# Antibody Fv variants against a Leptospira nucleic acid-binding protein

The target was a nucleic acid-binding protein from Leptospira.

Target sequence: MRIVLDANVIISALISNGLSHQVVDICIDDHEVFMSKALNTEVLNFFVRKVKTTIDEKHRIAKFLDELGPEIVPKGKPPVICRDKNDNHVLHLVQTCSARILISGDQDLLVLKKHEHTPILTPRQFLEVLNSGKLDGENFA

Starting Fv, with heavy (HC) and light (LC) chains each numbered sequentially: VH: QVQLQESGPGLVKPSETLSLTCTVSGFLVSRYILHWVRQAPGKGLEWLGVIYRLGITKYNTPFTSRLTISVDTSKNQFSLKLSSVTAADTAVYYCARQDDIELAHWGQGTLVTVSS VL: EIVLTQSPDFQSVTPKEKVTITCRASQSVGTGLHWYQQKPDQSPKLLIKHASESVSGIPSRFSGSGSGTDFTLTINSLEAEDAATYYCQQSYDLLLTFGQGTKLEIK

Modelled complex:
């Protein structure tokens, strides 16, 4: 499936061993992940500013992001839906790559439930869909 | 099953480098987040530092100049080096694996004594 | 640095009594606080995660509560094997910290 991961999901996968960690590993192994410059920059800025990473560590994170999925340039009119402008760039990426699922822990995105035809799921909800084949009691195809 | 085991010399001379290895089984060090914690005799637990996925490290403030945590993926091990030790570094040293954000799996601990 | 202060430092307790240990954080840690038991000459053992979540293999007499800055570990019916030192630990911040410990002894 074509998947977009929110920056917080990617960050949590690198600094915790919870559900985001599991989800990112599944997506690397079995799915197609798509990235953008804005998304890559958001992840790198967290590590530079909050973790205070070295130059070598930043390089390793950048390499991981390159291997996670291709960086594409969003096309067309950007959405202006979320109050936080940082969330609109991820919706723009979802539009451009026609993502099947957006995986996020951000309540501002989750409250939308979907963007156009793309459901917005927590890491837990994504794992439940993979295990059951169903979303909200209906078959997920 | 998840297991961690600390190993290294039990006695280290002052001013030298304390070097410990944690050998793990039941998981890959490259896929998990790993910590070192110590406990001086009769004292509480003191967090030393962490190595995240991708080899990113974070050290407790007093140790930033003396502590190195690293992984060896080929041996499925991670290690601690603490330079310029003094008697204040005498402690039981534990390695631990983080599961979500909690330290769910611990080694048995190894006592390191810093003495002439 | 987030400082965790436990109360009491030491308590002598009678079997079957309810025991309460508190942990106060110097700033909010949300629910990113965990409880550990350490028996003499043993490694720490996780008892409660995320302030109140049970851990597999831990007796149901252990429970946790709280969020933000004030947290409680409760042992509802103390058993002799519960004589140990108890630590709270936060992982809300990237620099992990432990409380100073609470030692429980059996009368």
């Amino acid at each position: 499936m074509r998947i977009v991961l929110d920056a917080n999901v990617i960050i949590s996968a690198l600094i915790s061993n919870g559900l985001s960690h599991q989800v990112v590993d599944i997506c690397i192994d079995d799915h197609e992940v798509f990235m953008s410059k804005a998304l890559n920059t958001e992840v790198l800025n967290f590590f530079v500013r909050k973790v205070k990473t070295t130059i070598d560590e930043k390089h390793r994170i950048a390499k991981f992001l390159d291997e996670l999925g291709p960086e594409i340039v969003p096309k067309g009119k950007p959405p202006v839906i979320c109050r936080d402008k940082n969330d609109n760039h991820v919706l723009h990426l979802v539009q451009t790559c026609s993502a099947r699922i957006l995986i996020s822990g951000d309540q501002d995105l989750l409250v939308l439930k979907k963007h156009e035809h793309t459901p917005i799921l927590t890491p837990r909800q994504f794992l439940e869909v993979l295990n059951s084949g169903k979303l909200d009691g209906e078959n997920f195809a | 099953q998840v297991q961690l085991q600390e190993s290294g010399p039990g006695l280290v001379k002052p001013s030298e480098t304390l070097s410990l290895t944690c050998t793990v089984s039941g998981f890959l060090v490259s896929r998990y987040i790993l910590h070192w914690v110590r406990q001086a005799p009769g004292k509480g637990l003191e967090w030393l530092g962490v190595i995240y996925r991708l080899g990113i490290t974070k050290y407790n403030t007093p140790f930033t100049s003396r502590l190195t945590i690293s992984v060896d993926t080929s041996k499925n091990q991670f290690s601690l080096k603490l330079s310029s030790v003094t008697a204040a570094d005498t402690a039981v040293y534990y390695c631990a694996r983080q599961d979500d954000i909690e330290l769910a799996h611990w080694g048995q601990g190894t006592l390191v004594t810093v003495s002439s | 640095e987030i400082v965790l202060t436990q109360s009491p430092d030491f308590q002598s307790v009678t079997p079957k009594e309810k025991v309460t240990i508190t942990c106060r954080a110097s700033q909010s840690v949300g629910t990113g606080l965990h409880w550990y038991q350490q028996k003499p000459d043993q490694s720490p053992k996780l008892l409660i995660k995320h302030a109140s979540e049970s851990v597999s293999g831990i007796p149901s007499r252990f429970s946790g509560s709280g969020s933000g800055t004030d947290f409680t570990l409760t042992i509802n019916s103390l058993e002799a094997e519960d004589a140990a030192t108890y630590y709270c630990q936060q992982s809300y911040d990237l620099l992990l910290t432990f409380g100073q410990g609470t030692k429980l002894e059996i009368k």

All structures and binding outcomes were computed, not measured.

## HC R31G

HC Arg31 formed a salt bridge with target Asp25 and a backbone hydrogen bond to target His21. The binder with R31G was predicted to bind more avidly than the starting design and became the parent.

Gly31 only grazed the target and HC Asp100 left target Gly18, but HC Arg53 gained a hydrogen bond to the target Ala13 backbone. Removing a long side chain may have let neighbouring loops settle better.

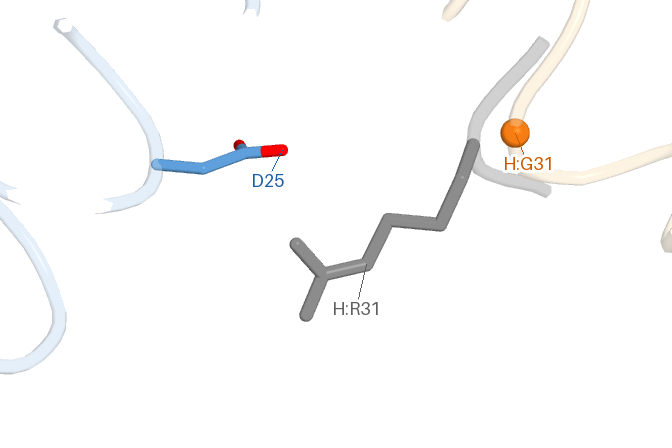
HC R31G near target Asp25, with the old side chain gray, the new residue orange and the target blue. These views use one predicted model apiece and draw its polar contacts as dashes; the text follows the consensus of the predictions, so the two can differ.

## HC Y52I and L54V

HC Tyr52 rested against target Ile15, while HC Leu54 touched target Leu14, Ile61 and Phe64. With Y52I and L54V applied, predicted binding went down sharply, and the parent was kept.

The candidate could not be placed reliably. Both replacements shrank residues facing hydrophobic surface, which perhaps left it poorly covered.

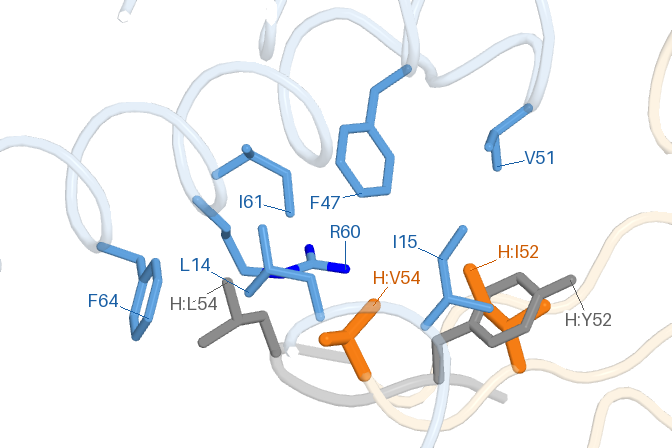
HC Y52I and L54V with target Leu14, Ile15, Ile61 and Phe64.

## HC Y52I and R53S

Here Y52I was examined with R53S. HC Arg53 lay against target Leu14 and His21, hydrogen-bonding to His21 and the Ala13 backbone. Modelled binding was diminished, and neither replacement was retained.

Ile52 still touched target Ile15, and Ser53 hydrogen-bonded to the target Leu14 backbone. These bonds apparently did not compensate for losing the ring and the target His21 contact.

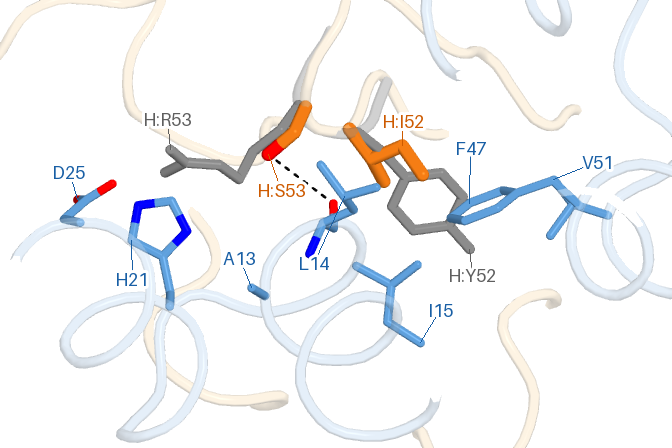
HC Y52I and R53S with target Ala13, Leu14, Ile15 and His21.

## HC I33T and D100T

HC Ile33 contacted target Ile15 and Ser16, and HC Asp100 shared a backbone hydrogen bond with target Asn17. With I33T and D100T, computed affinity fell, so the parent stood.

Thr33 hydrogen-bonded to the target Ile15 backbone but gave up the packing, while Thr100 lost the backbone bond. Either loss could have been responsible.

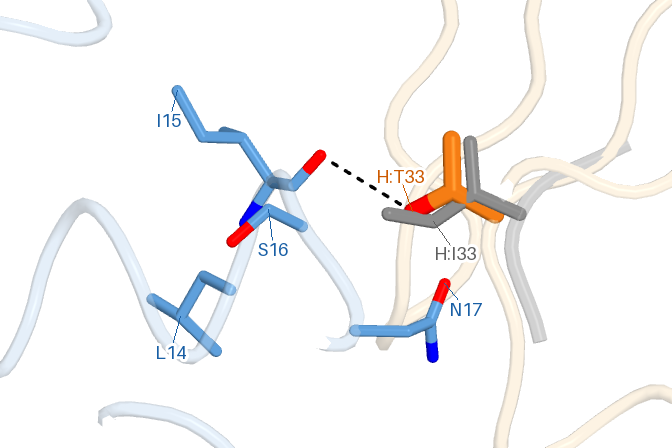
HC I33T beside target Ile15, Ser16 and Asn17.

## HC I56P and LC L94E

HC Ile56 sat against target Phe47, Glu57 and Ile61, and LC Leu94 against target Lys50 and Val51. Introduced into the parent, I56P and L94E produced a large loss in predicted binding and were dropped.

No dependable pose emerged. Proline may have distorted CDR-H2, or glutamate may have been too polar beside target Val51.

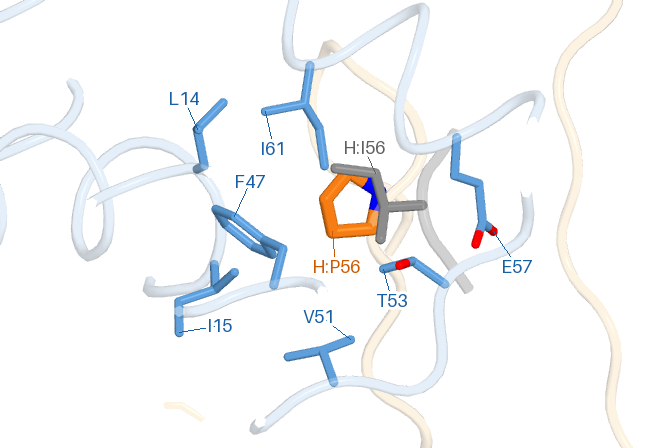
HC I56P with target Phe47, Glu57 and Ile61.

## HC I56T and D100P

The binder was changed by I56T, at the contact with target Phe47 and Ile61, and D100P, at the backbone bond to target Asn17. Severe predicted impairment followed, and the parent remained.

The binding geometry was uncertain. Threonine brings a hydroxyl to a nonpolar patch and proline lacks a backbone NH, so either could have contributed.

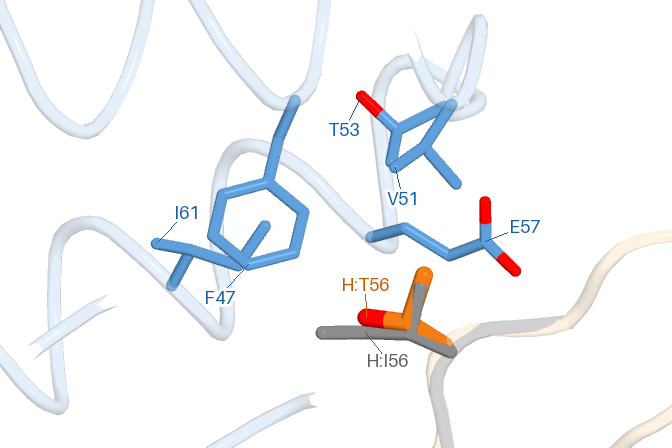
HC I56T laid onto the parent's pose, near target Phe47 and Ile61.

## HC Y52P and R53T

HC Tyr52 and Arg53 together covered target Leu14, Ile15 and His21. The binder with Y52P and R53T was expected to bind far less avidly than the parent and was set aside.

Its contacts could not be assigned with confidence. Removing two large side chains while constraining the backbone plausibly disrupted CDR-H2.

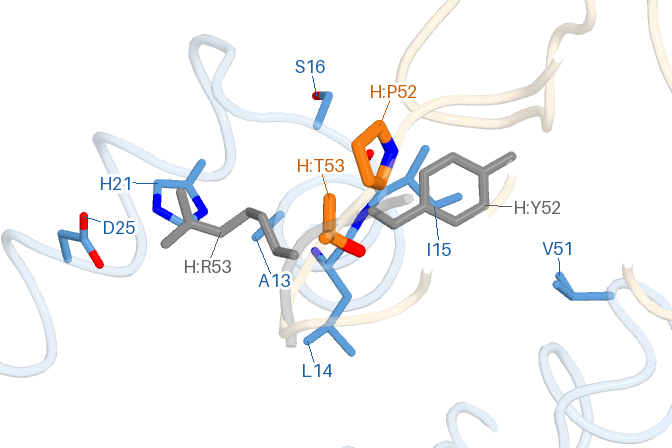
HC Y52P and R53T with target Leu14, Ile15 and His21.

## HC T57N

HC Thr57 hydrogen-bonded to target Glu57 through both backbone and side chain. When T57N was applied, predicted binding stayed about flat, and threonine was kept.

Asn57 preserved only the backbone bond, suggesting that the side-chain bond added little.

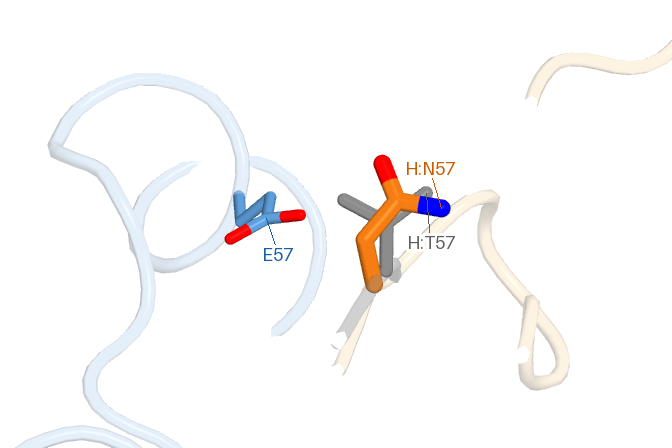
HC T57N beside target Glu57.

## HC I33S and I56H

Here two isoleucine replacements were examined: I33S, facing target Ile15 and Ser16, and I56H, facing target Phe47, Glu57 and Ile61. Computed binding was greatly diminished, and the parent stayed.

No trustworthy complex was obtained. Both sites had become more polar, which probably weakened hydrophobic packing.

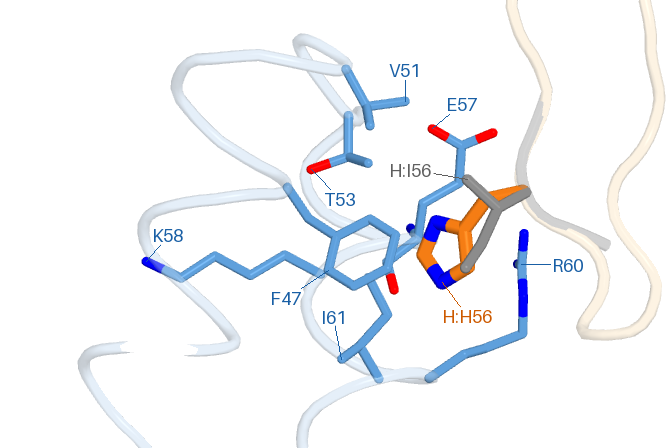
HC I56H laid onto the parent's pose, near target Phe47, Glu57 and Ile61.

## HC Y52H and LC L94P

HC Tyr52 touched target Ile15, and LC Leu94 touched target Lys50 and Val51. With Y52H and L94P, predicted affinity fell steeply, and the candidate was discarded.

His52 and Pro94 kept the same partners, so the contacts did not explain the loss.

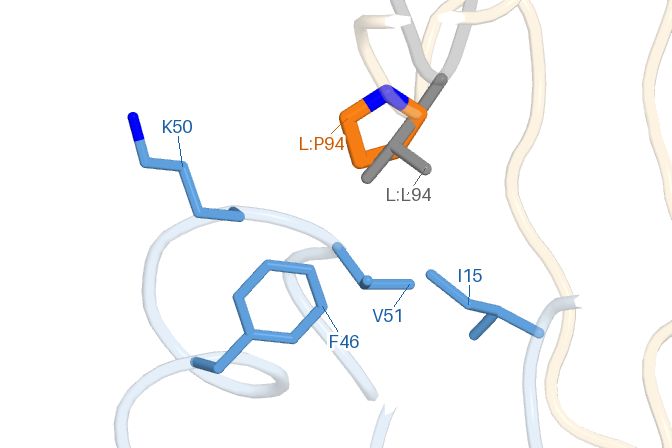
LC L94P with target Phe46, Lys50 and Val51.

## LC L94Y

LC Leu94, against target Lys50 and Val51, was next replaced alone. Introduced into the parent, L94Y produced a large loss in modelled binding, so leucine stayed.

Tyr94 merely brushed target Lys50 and no longer packed against Val51. The rigid ring seemed unable to fit where branched leucine had.

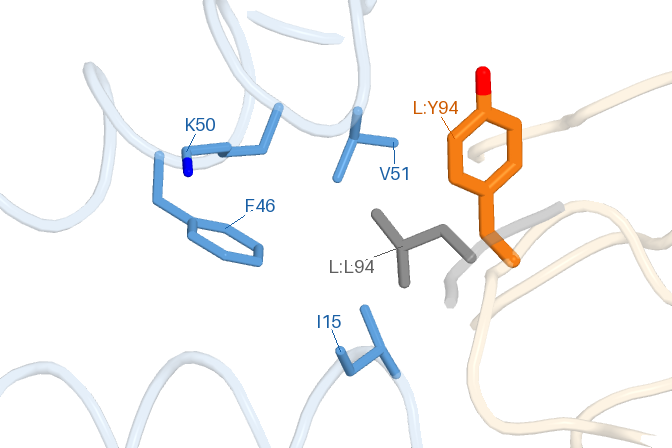
LC L94Y with target Phe46, Lys50 and Val51.

## HC L54I and T57A

The binder was changed by L54I, against target Leu14, Ile61 and Phe64, and T57A, at the hydrogen bonds to target Glu57. The predicted result was impairment, and the parent was retained.

Ile54 kept its partners, Ala57 kept only the backbone bond, and LC Leu94 lost target Val51. Because T57N had shed the same side-chain bond harmlessly, altered branching at HC 54 was the likelier cause, though it was not isolated.

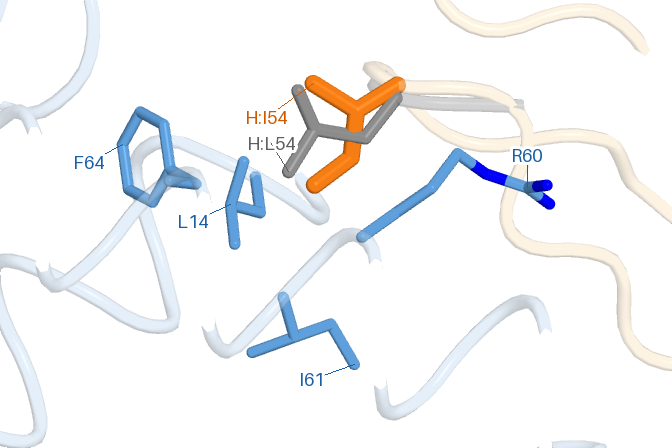
HC L54I with target Leu14, Arg60, Ile61 and Phe64.

## HC I33V and R53Y

HC Ile33 contacted target Ile15 and Ser16, while HC Arg53 engaged target Ala13, Leu14 and His21. The binder with I33V and R53Y was predicted to bind more avidly and became the new parent.

Val33 retained only target Ser16. Tyr53 lay against target Leu14 and His21 and formed a backbone-to-backbone hydrogen bond with Leu14. A flat ring may have suited that surface better than flexible arginine, although the two replacements were not separated.

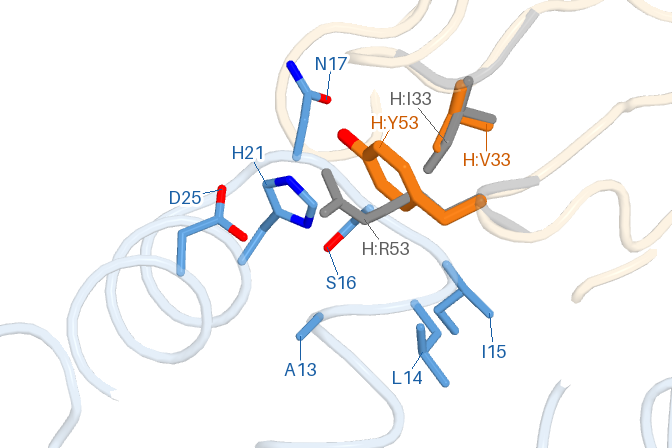
HC I33V and R53Y with target Leu14, Ile15, Ser16 and His21.

## HC V33A and Y53R

HC Val33 touched target Ser16, and HC Tyr53 covered target Leu14 and His21. When V33A and Y53R were applied, computed binding went down, so Val33 and Tyr53 stayed.

Ala33 scarcely reached target Asn17. Arg53 hydrogen-bonded to target His21 and formed a salt bridge with Asp25, while HC Gly31 and Asp99 gained backbone bonds to target Asn17. Lost packing on target Leu14 and Ser16 apparently outweighed these polar gains.

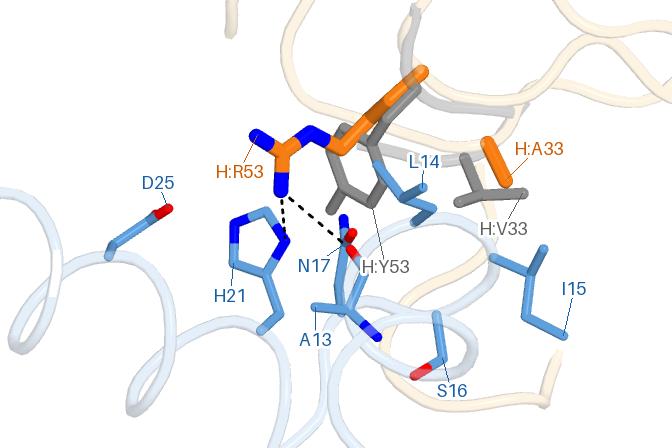
HC V33A and Y53R with target Leu14, Ser16, His21 and Asp25.

## HC Y52V

Here Y52V was examined alone, at the contact with target Ile15. Predicted binding was greatly diminished, and tyrosine was kept.

Val52 still touched target Ile15, but HC Lys58 and LC Leu94 both lost contacts with target Lys50. The tyrosine therefore probably supported the neighbouring interface as well as its own contact.

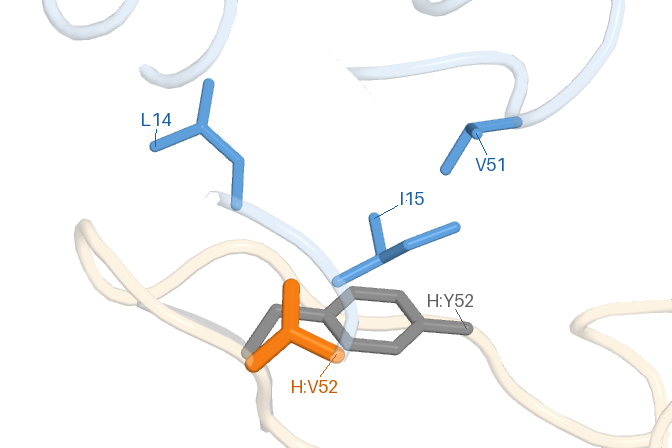
HC Y52V with target Leu14, Ile15 and Val51.

## HC Y53Q and I56W

HC Tyr53 lay on target Leu14 and His21, and HC Ile56 on target Phe47, Glu57 and Ile61. With Y53Q and I56W, modelled affinity fell sharply, leaving the parent in place.

Gln53 only skimmed the target. Trp56 reached further, to target Leu14, Val51 and Thr53, but HC Val33, HC Lys58 and LC Leu94 all lost contacts. Tryptophan's bulk may have displaced them, and the missing ring at HC 53 may also have mattered.

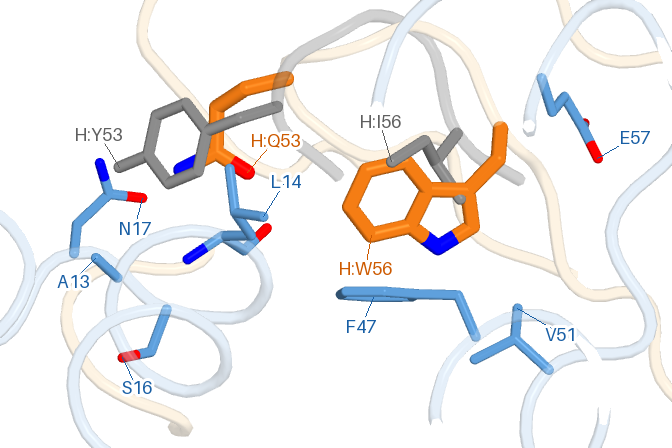
HC Y53Q and I56W with target Leu14, Phe47, Val51 and Glu57.

## HC L34H and Y53F

HC Leu34 had no persistent target contact, whereas HC Tyr53 touched target Leu14 and His21. Introduced into the parent, L34H and Y53F produced a gain in predicted binding, and both were carried forward.

Phe53 kept the tyrosine's contacts and added target Ser16 and Asn17. HC Gly31 gained a backbone bond to target Asn17, while HC Ile56 lost target Glu57. Removing the hydroxyl may have let the ring sit closer. His34 also made no lasting contact, but an indirect contribution remained possible.

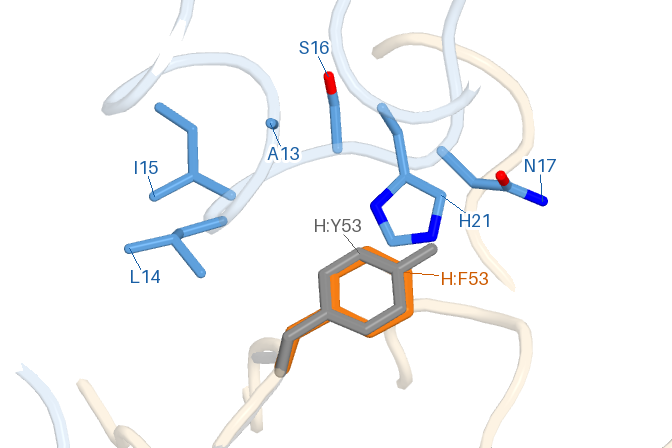
HC Y53F with target Leu14, Ser16, Asn17 and His21.

## Final design and target preferences

The best design carried HC R31G, I33V, L34H and R53F. It had a confidently modelled interface and was predicted to bind far better than the start.

Final sequence: VH: QVQLQESGPGLVKPSETLSLTCTVSGFLVSGYVHHWVRQAPGKGLEWLGVIYFLGITKYNTPFTSRLTISVDTSKNQFSLKLSSVTAADTAVYYCARQDDIELAHWGQGTLVTVSS VL: EIVLTQSPDFQSVTPKEKVTITCRASQSVGTGLHWYQQKPDQSPKLLIKHASESVSGIPSRFSGSGSGTDFTLTINSLEAEDAATYYCQQSYDLLLTFGQGTKLEIK

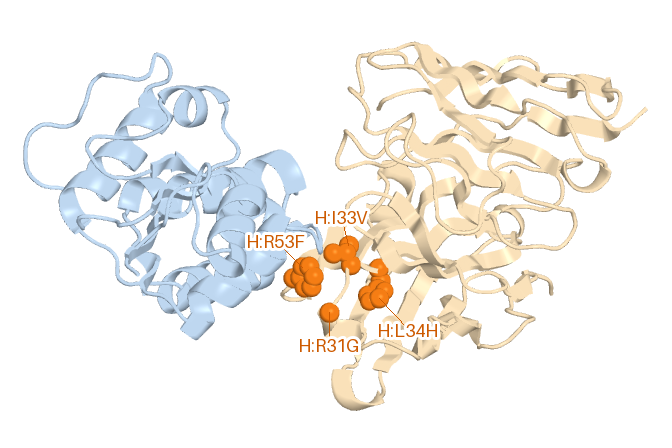
The final complex, with the target pale blue, the binder pale orange and side chains that differ from the start as orange spheres.

The predictions favored an interface carried mainly by hydrophobic CDR-H2 residues. These were tyrosine at HC 52 against target Ile15, an aromatic ring at HC 53 on target Leu14 and His21, leucine at HC 54 against target Leu14, Ile61 and Phe64, and isoleucine at HC 56 against target Phe47 and Ile61.

Around this core, they favored glycine at HC 31, a branched nonpolar residue at HC 33, and leucine at LC 94 on target Lys50 and Val51. Hydrogen bonds mostly involved backbone atoms, and HC 57 accepted threonine or asparagine.

The clearest things to avoid were valine at HC 52 and tyrosine at LC 94. Paired replacements also argued, less directly, against interface prolines, small or polar residues at HC 33, and polar or oversized residues at HC 56.